Mutating a minibinder against a polyketide cyclase / dehydrase and lipid transport protein

The starting design was a helical minibinder of 94 residues, set against a polyketide cyclase / dehydrase and lipid transport protein from the Bacteroidota/Chlorobiota group. All structures and binding effects here were predicted from modelled interfaces, not measured.

Target sequence: MRTLKNEVLIDAHIDKIWKSLAITDKLDTYDPTVKKSTATSEIKSGIGASRKVDMLDGKNWFEEKCTTYKPNKALEYTLTACSFPVHKLQHDYSFEQIGDKVKVIQKMNIEMKYGLLGKLMFAMLKSKWNSGNKQFLGGLKMASEKK

Starting binder: SDEEEEKELRRLFKELVRKVKKKAKKGSNKPSIMDILREYYKKSPLMKEVFADMMKEPKVALEFLKMFLDKKTAEEFMEALEVVYKEMTALDNN

Predicted complex (target, then binder):
Amino acid sequence: MRTLKNEVLIDAHIDKIWKSLAITDKLDTYDPTVKKSTATSEIKSGIGASRKVDMLDGKNWFEEKCTTYKPNKALEYTLTACSFPVHKLQHDYSFEQIGDKVKVIQKMNIEMKYGLLGKLMFAMLKSKWNSGNKQFLGGLKMASEKK
Amino acid sequence: SDEEEEKELRRLFKELVRKVKKKAKKGSNKPSIMDILREYYKKSPLMKEVFADMMKEPKVALEFLKMFLDKKTAEEFMEALEVVYKEMTALDNN
């Protein structure tokens, strides 16, 4: 299991940040790496809410569902299907109030397929995935700080 | 640590790809892809294990190599690896 950790400081109320993160089909409104995020469950948020995410590259996609839902405290999406050679993937979100701002902490937990070849693939792709995660957090910041 | 292993895998693979790319430039006196793969099999237990995993999942390995090498060179890499891996594992068992 490998973890990529990123954070961003957002000048917005935590309720607004939470709504953007927690509503499954809103991802493509703020994540610049996503072409389309489609809800695949009747509920759009909460435990079991799911989505299919088509990446901007037109090639890659993944499906995930919400597996932790603690409003303004903890949010977790767990991979259920994907186009990449990943065995397990989970996005965990946590929040720290710092004065009038909110620090959003994202952990991307990954387990690769294919033994040491998988570890090599992660080692070679880690920078690109980390860059995508930073772009996601930047998009979240911009959307949340918008009046 | 896992982080140190990742760093070493990345370093070894980047070095390997660089050498293979030099061989792919026609007119060079560089070692053949097979000679390069023998070198890495012998000198690195990590790359030996990567080669074993590539042979278990050759389609996955080919698609991964295409991210760093042109299609022809990636295909030549896998063809060479099949020969070298059989050769070197036979020597290890004797």
């Amino acid at each position: 299991m490998r973890t990529l950790k990123n954070e961003v400081l957002i000048d917005a109320h935590i309720d607004k940040i939470w709504k953007s993160l927690a509503i499954t089909d809103k991802l493509d409104t703020y994540d610049p790496t996503v072409k389309k995020s489609t809800a695949t469950s009747e509920i759009k948020s909460g435990i079991g809410a799911s989505r299919k995410v088509d990446m901007l590259d037109g090639k890659n996609w993944f499906e995930e569902k919400c597996t932790t839902y603690k409003p303004n405290k903890a949010l977790e999406y767990t991979l259920t299907a994907c186009s990449f050679p990943v065995h397990k993937l989970q996005h965990d979100y946590s929040f720290e109030q710092i004065g009038d701002k909110v620090k959003v902490i994202q952990k991307m937990n990954i387990e690769m397929k294919y033994g040491l070849l998988g570890k090599l693939m992660f080692a070679m792709l880690k920078s690109k995935w980390n860059s995508g995660n930073k772009q996601f957090l930047g998009g979240l910041k911009m959307a949340s700080e918008k009046k | 640590s896992d982080e140190e292993e990742e760093k070493e895998l990345r370093r070894l693979f980047k070095e390997l790809v660089r050498k293979v790319k030099k061989k792919a430039k026609k007119g060079s006196n560089k070692p053949s892809i097979m000679d390069i793969l023998r070198e890495y099999y012998k000198k690195s237990p990590l790359m030996k294990e990567v080669f074993a995993d590539m042979m278990k999942e050759p389609k996955v390995a080919l698609e991964f190599l295409k991210m760093f090498l042109d299609k022809k060179t990636a295909e030549e890499f896998m063809e060479a690896l099949e020969v070298v891996y059989k050769e070197m594992t036979a020597l290890d068992n004797n």

Binder helices 1, 3 and 4 gathered around a mostly hydrophobic target helix running from L116 to K126, and reached Y114 in the loop before it. Acidic residues on binder helix 1 formed salt bridges with the target's R2, K119 and K126. Each trial was made on the best design so far, called the reference. Mutations are always in the binder.

The first trial was D53I, in helix 3. The aspartate had hydrogen-bonded to the backbone of target L116 and L117 and rested against L117. In the modelled complex, the variant was predicted to bind more favorably than the start, and it became the reference. I53 contacted target Y114, L116 and L117, while binder E5 picked up L116 and binder F64 picked up L117. Covering this greasy patch was probably worth more than the hydrogen bonds, especially as partly burying a carboxylate is costly.

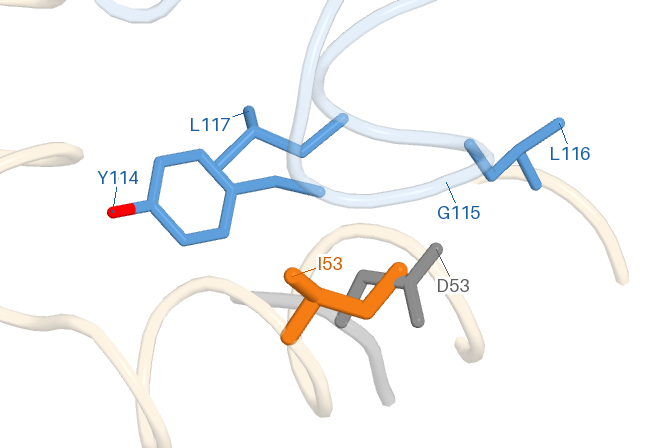
D53I beside target Y114, G115, L116 and L117, with the old side chain gray, the new one orange and the target's residues blue. Throughout, dashed lines are the polar contacts of just the one model drawn; the description keeps to bonds found in a majority of the models.

Next came L9M, in helix 1, where the leucine touched target L116, K119 and L120. The predicted result was far worse than the reference. Methionine kept L116 and K119 but lost L120. It is also hydrophobic, so the likely problem was shape: a flexible, unbranched chain may fill this spot less well.

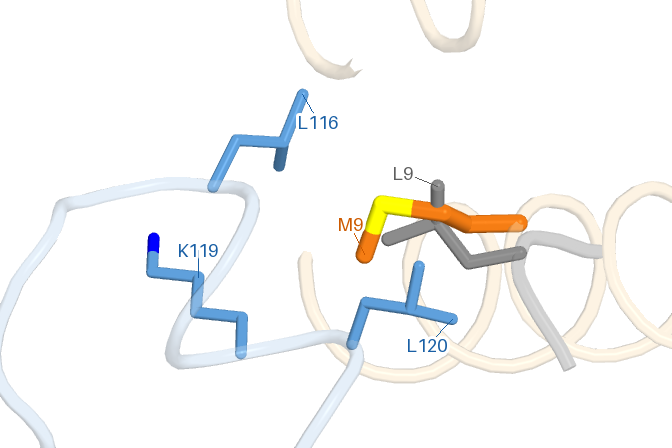
L9M with target L116, K119 and L120.

The third trial combined D2W, L9F and F64M. D2 had a salt bridge to target K119, L9 touched L116, K119 and L120, and F64, in helix 4, lay against L117, L120, M121 and M124. Basically, the set pushed predicted binding sharply downward. The model could not place this binder reliably, so there were no contacts to interpret, and no single mutation could be blamed.

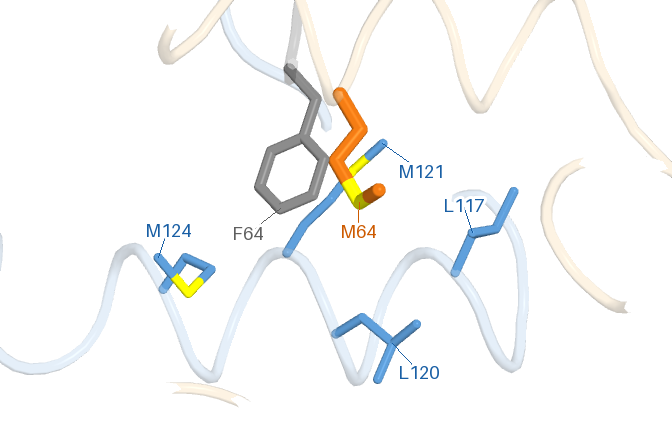
F64M with target L117, L120, M121 and M124.

D35T, A52G and I53D followed together. D35 in helix 2 and A52 in helix 3 had no consistent target contact, while I53 covered target Y114, L116 and L117. The combination was predicted to disfavor complex formation strongly. Aspartate recovered its backbone hydrogen bonds but gave up Y114 and the nonpolar contact with L116. That mirrored the first trial, although T35 and G52, still clear of the target, may have added to the loss. Glycine in particular tends to loosen helices.

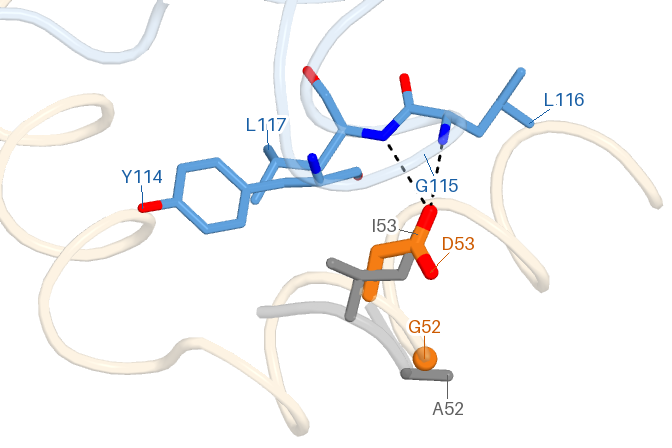
I53D and A52G with target Y114, G115, L116 and L117.

F13I changed a helix 1 ring that touched target L120 and M124. Placed in the reference, it shifted computed binding very unfavorably. Isoleucine kept only L120, and the salt bridges from binder D2 and E5 to K119 disappeared. The ring's reach was probably needed to span both hydrophobic residues and keep helix 1 seated.

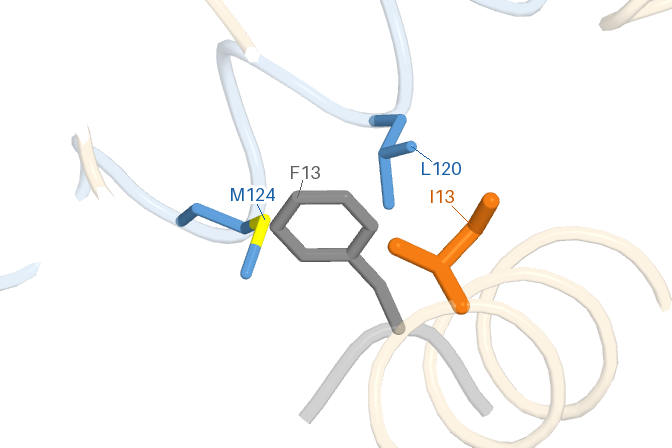
F13I with target L120 and M124.

R10K replaced a helix 1 arginine lying against target A123 and M124. By the model's reckoning, the variant was a weaker binder than the reference. Lysine kept the same charge and the same partners, so the contacts did not explain the drop.

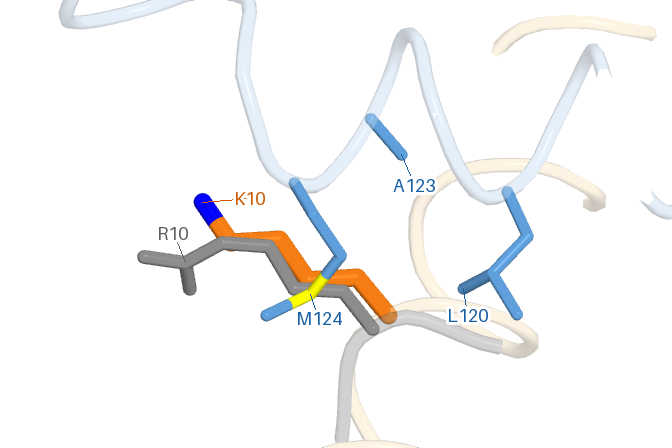
R10K with target L120, A123 and M124.

The next trial joined R10K with V50F and K86E. R10 touched target A123 and M124, V50 in helix 3 touched L116 and L120, and K86 in helix 5 had no lasting contact. In complex with the target, this variant was predicted to bind far less favorably than the reference. K10 kept only M124, and F50 added L117, while binder I53 lost Y114. The larger ring may have crowded its neighbours, but its effect could not be separated from the others.

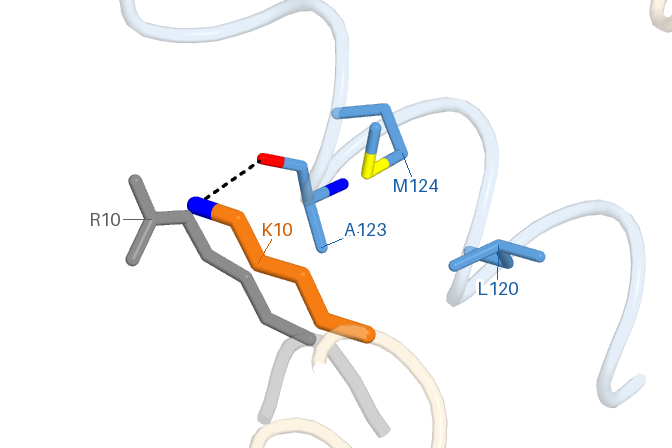
R10K, from the combined variant, with target L120, A123 and M124.

F64M was then tried alone, replacing the ring that lay across target L117, L120, M121 and M124. Against the reference, the prediction came out far worse. Methionine held on to all but M124, and binder L46 lost L116. A broad, rigid ring apparently covered this face better than a thin chain.

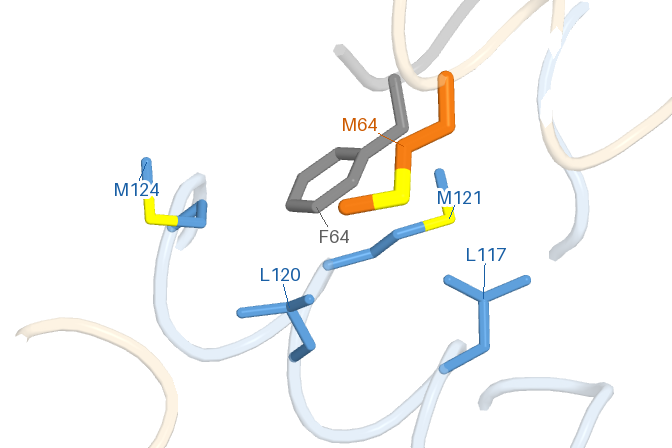
F64M as a single mutation, with target L117, L120, M121 and M124.

L9V shortened the side chain that met target L116, K119 and L120. In short, it moved predicted binding downward. Valine kept L116 and L120 but missed K119, and the salt bridge from binder E6 to K126 was lost. Valine was probably too short to fill the space, and it suits helices less well than leucine.

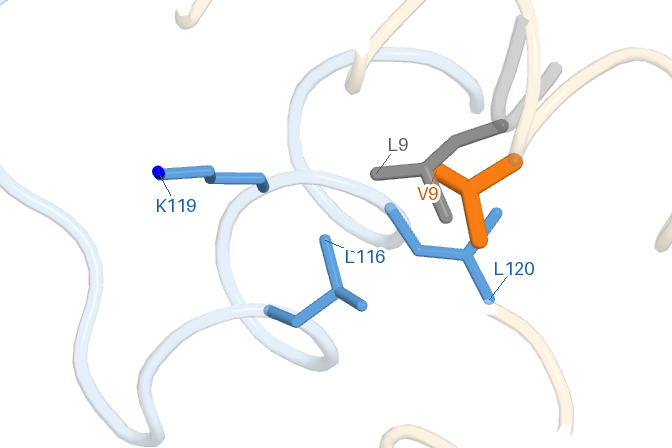
L9V with target L116, K119 and L120.

Another trial combined E5I, L9V and F68K. E5 in helix 1 touched target L116 and paired with K119, L9 touched L116, K119 and L120, and F68 in helix 4 touched M124. Together they were expected to disfavor complex formation. I5 only grazed L116, V9 kept just L116, and K68 stayed against M124. L9V had cost something alone, so the parts played by the other two were unclear.

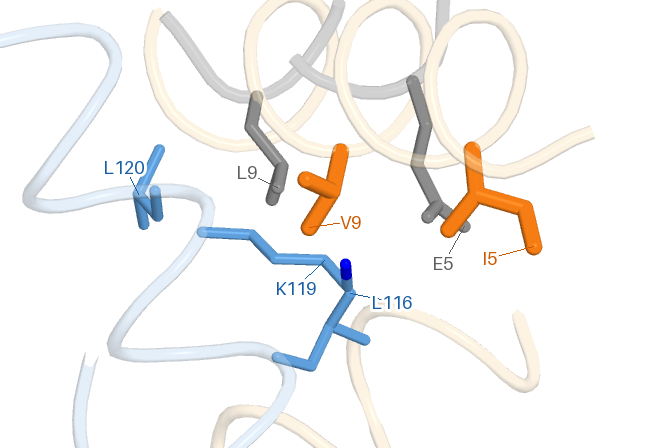
L9V and E5I with target L116, K119 and L120.

E57L altered the loop between helices 3 and 4, where the glutamate rested against target Y114. In the reference, it shifted modelled binding unfavorably. Leucine still touched Y114, but binder I53 no longer did. It may have displaced existing packing instead of adding to it.

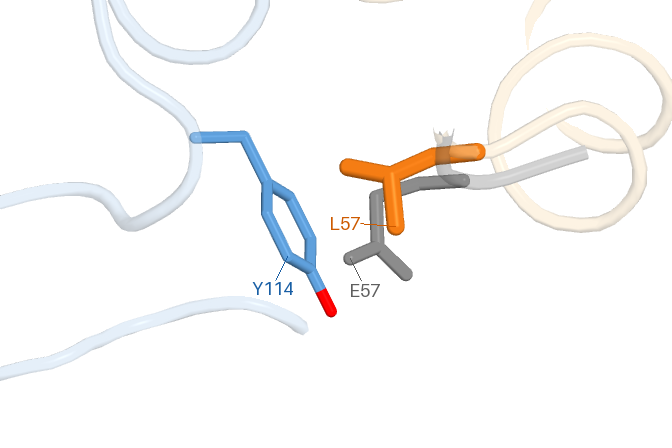
E57L with target Y114.

E57Q, F68Y and E82A were tried together. E57 touched target Y114, F68 touched M124, and E82 in helix 5 had no regular partner. The model predicted this variant to be a stronger binder, and it became the reference with all three mutations carried forward. Q57 and Y68 kept the same partners, A82 stayed off the target, and binder F64 lost L117. The contacts did not explain the gain. Shedding acidic charge or adding a hydroxyl at the rim might have helped, but none of these mutations was tested alone.

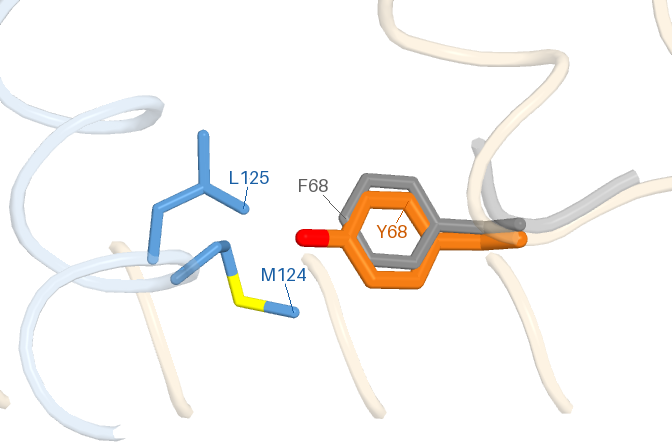
F68Y with target M124 and L125.

Q57Y then replaced the glutamine beside target Y114. In the modelled complex, the variant was expected to bind much less favorably than the new reference. Tyrosine still touched Y114 and binder F64 regained L117, so the contacts offered little explanation. Taken with E57L, the result suggested that this loop position suits a slender polar side chain better than a bulky, more hydrophobic one.

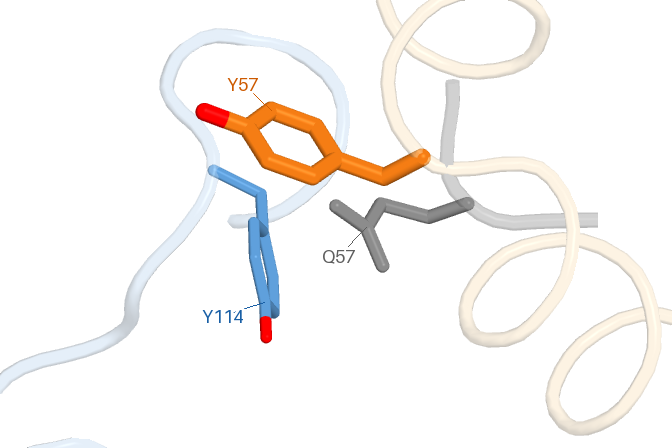
Q57Y with target Y114.

E5I, I53L and E75K came next. E5 touched target L116 and formed a salt bridge with K119, I53 covered Y114 through L117, and E75 in helix 5 had no persistent contact. The computed outcome was about equivalent, and the reference was kept. I5 only brushed L116 and K119, L53 kept L116 and L117, and K75 stayed away. Leucine seemed an acceptable hydrophobe at 53 and the E5 salt bridge seemed dispensable here, though opposing effects could have cancelled.

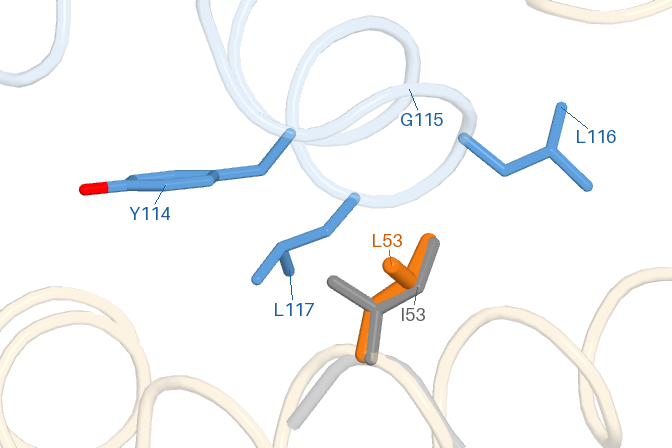
I53L with target Y114, G115, L116 and L117.

E5Y changed that same glutamate, with its L116 contact and K119 salt bridge, on its own. Basically, it sent predicted binding far downward. Tyrosine made no stable contact, and binder E6 lost K119 too. Since the previous variant had managed without the salt bridge, poor accommodation of the ring may have mattered as well as the lost charge.

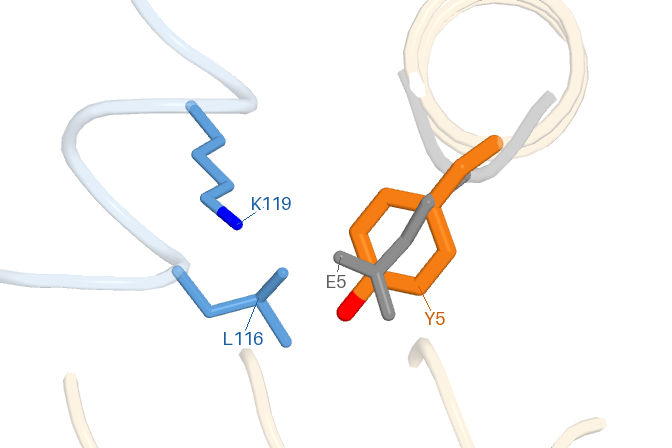
E5Y with target L116 and K119.

F64T replaced the ring now touching target L120, M121 and M124. It was predicted to disfavor complex formation heavily. Threonine touched L117 and M121 but missed L120 and M124. Binder M67 gained M121 and M124, and Y68 hydrogen-bonded to the L120 backbone, yet this did not compensate. As with methionine, the missing aromatic surface was the likely cause.

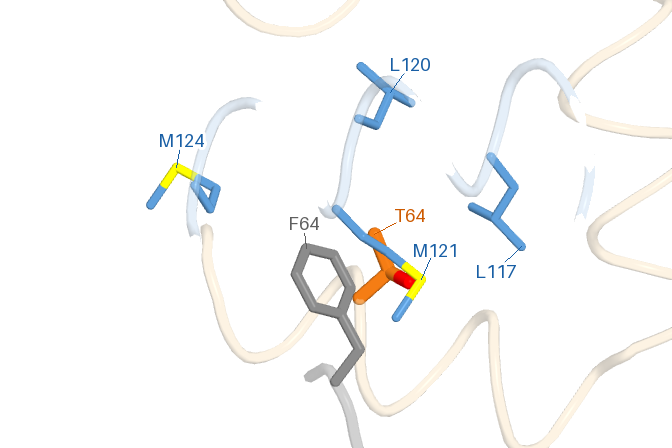
F64T with target L117, L120, M121 and M124.

L9H put histidine where leucine met target L116, K119 and L120. Placed in the reference, it shifted predicted binding very unfavorably. H9 only skimmed L120, and binder D2, E5 and E6 each lost a contact with K119. A polar ring probably fitted poorly here and unsettled the start of helix 1.

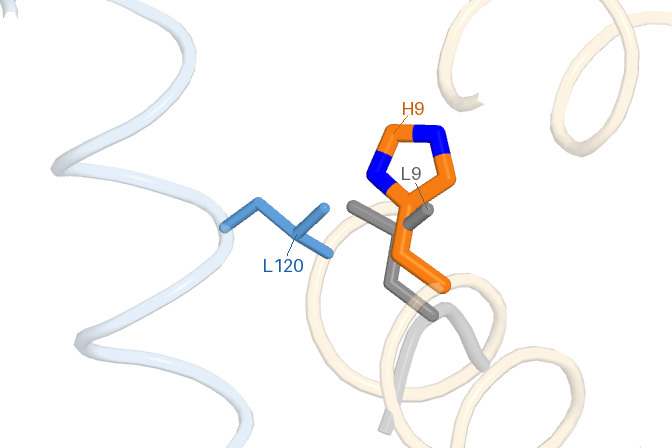
L9H with target L120, the old binder laid onto the new pose.

The best design overall carried D53I, E57Q, F68Y and E82A. It was predicted to bind far better than the start, with a confidently modelled interface.

Final binder: SDEEEEKELRRLFKELVRKVKKKAKKGSNKPSIMDILREYYKKSPLMKEVFAIMMKQPKVALEFLKMYLDKKTAEEFMEALAVVYKEMTALDNN

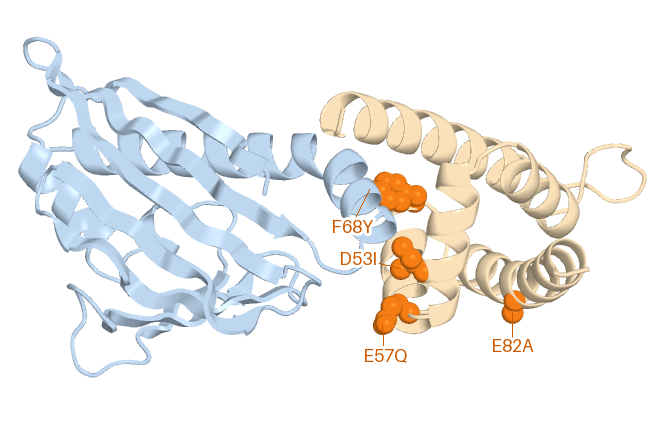
The whole final complex, with the target pale blue, the binder pale orange and the side chains that differ from the start as orange spheres.

For this target, the predictions favor well-fitted hydrophobic coverage of L116, L117, L120, M121 and M124. On the binder, that means leucine at 9, phenylalanine at 13 and 64, and isoleucine, or possibly leucine, at 53. Around the edge, they favor arginine over lysine at 10 and a slender polar residue at 57 beside target Y114. Tyrosine at 68 and alanine at 82 have support only in combination with Q57. Acidic residues at 2, 5 and 6 complement the target's K119 and R2, although the charge at 5 may be replaceable. The predictions argue against aspartate at 53, smaller side chains at 13 or 64, tyrosine at 5, leucine or tyrosine at 57, and even conservative swaps at 9.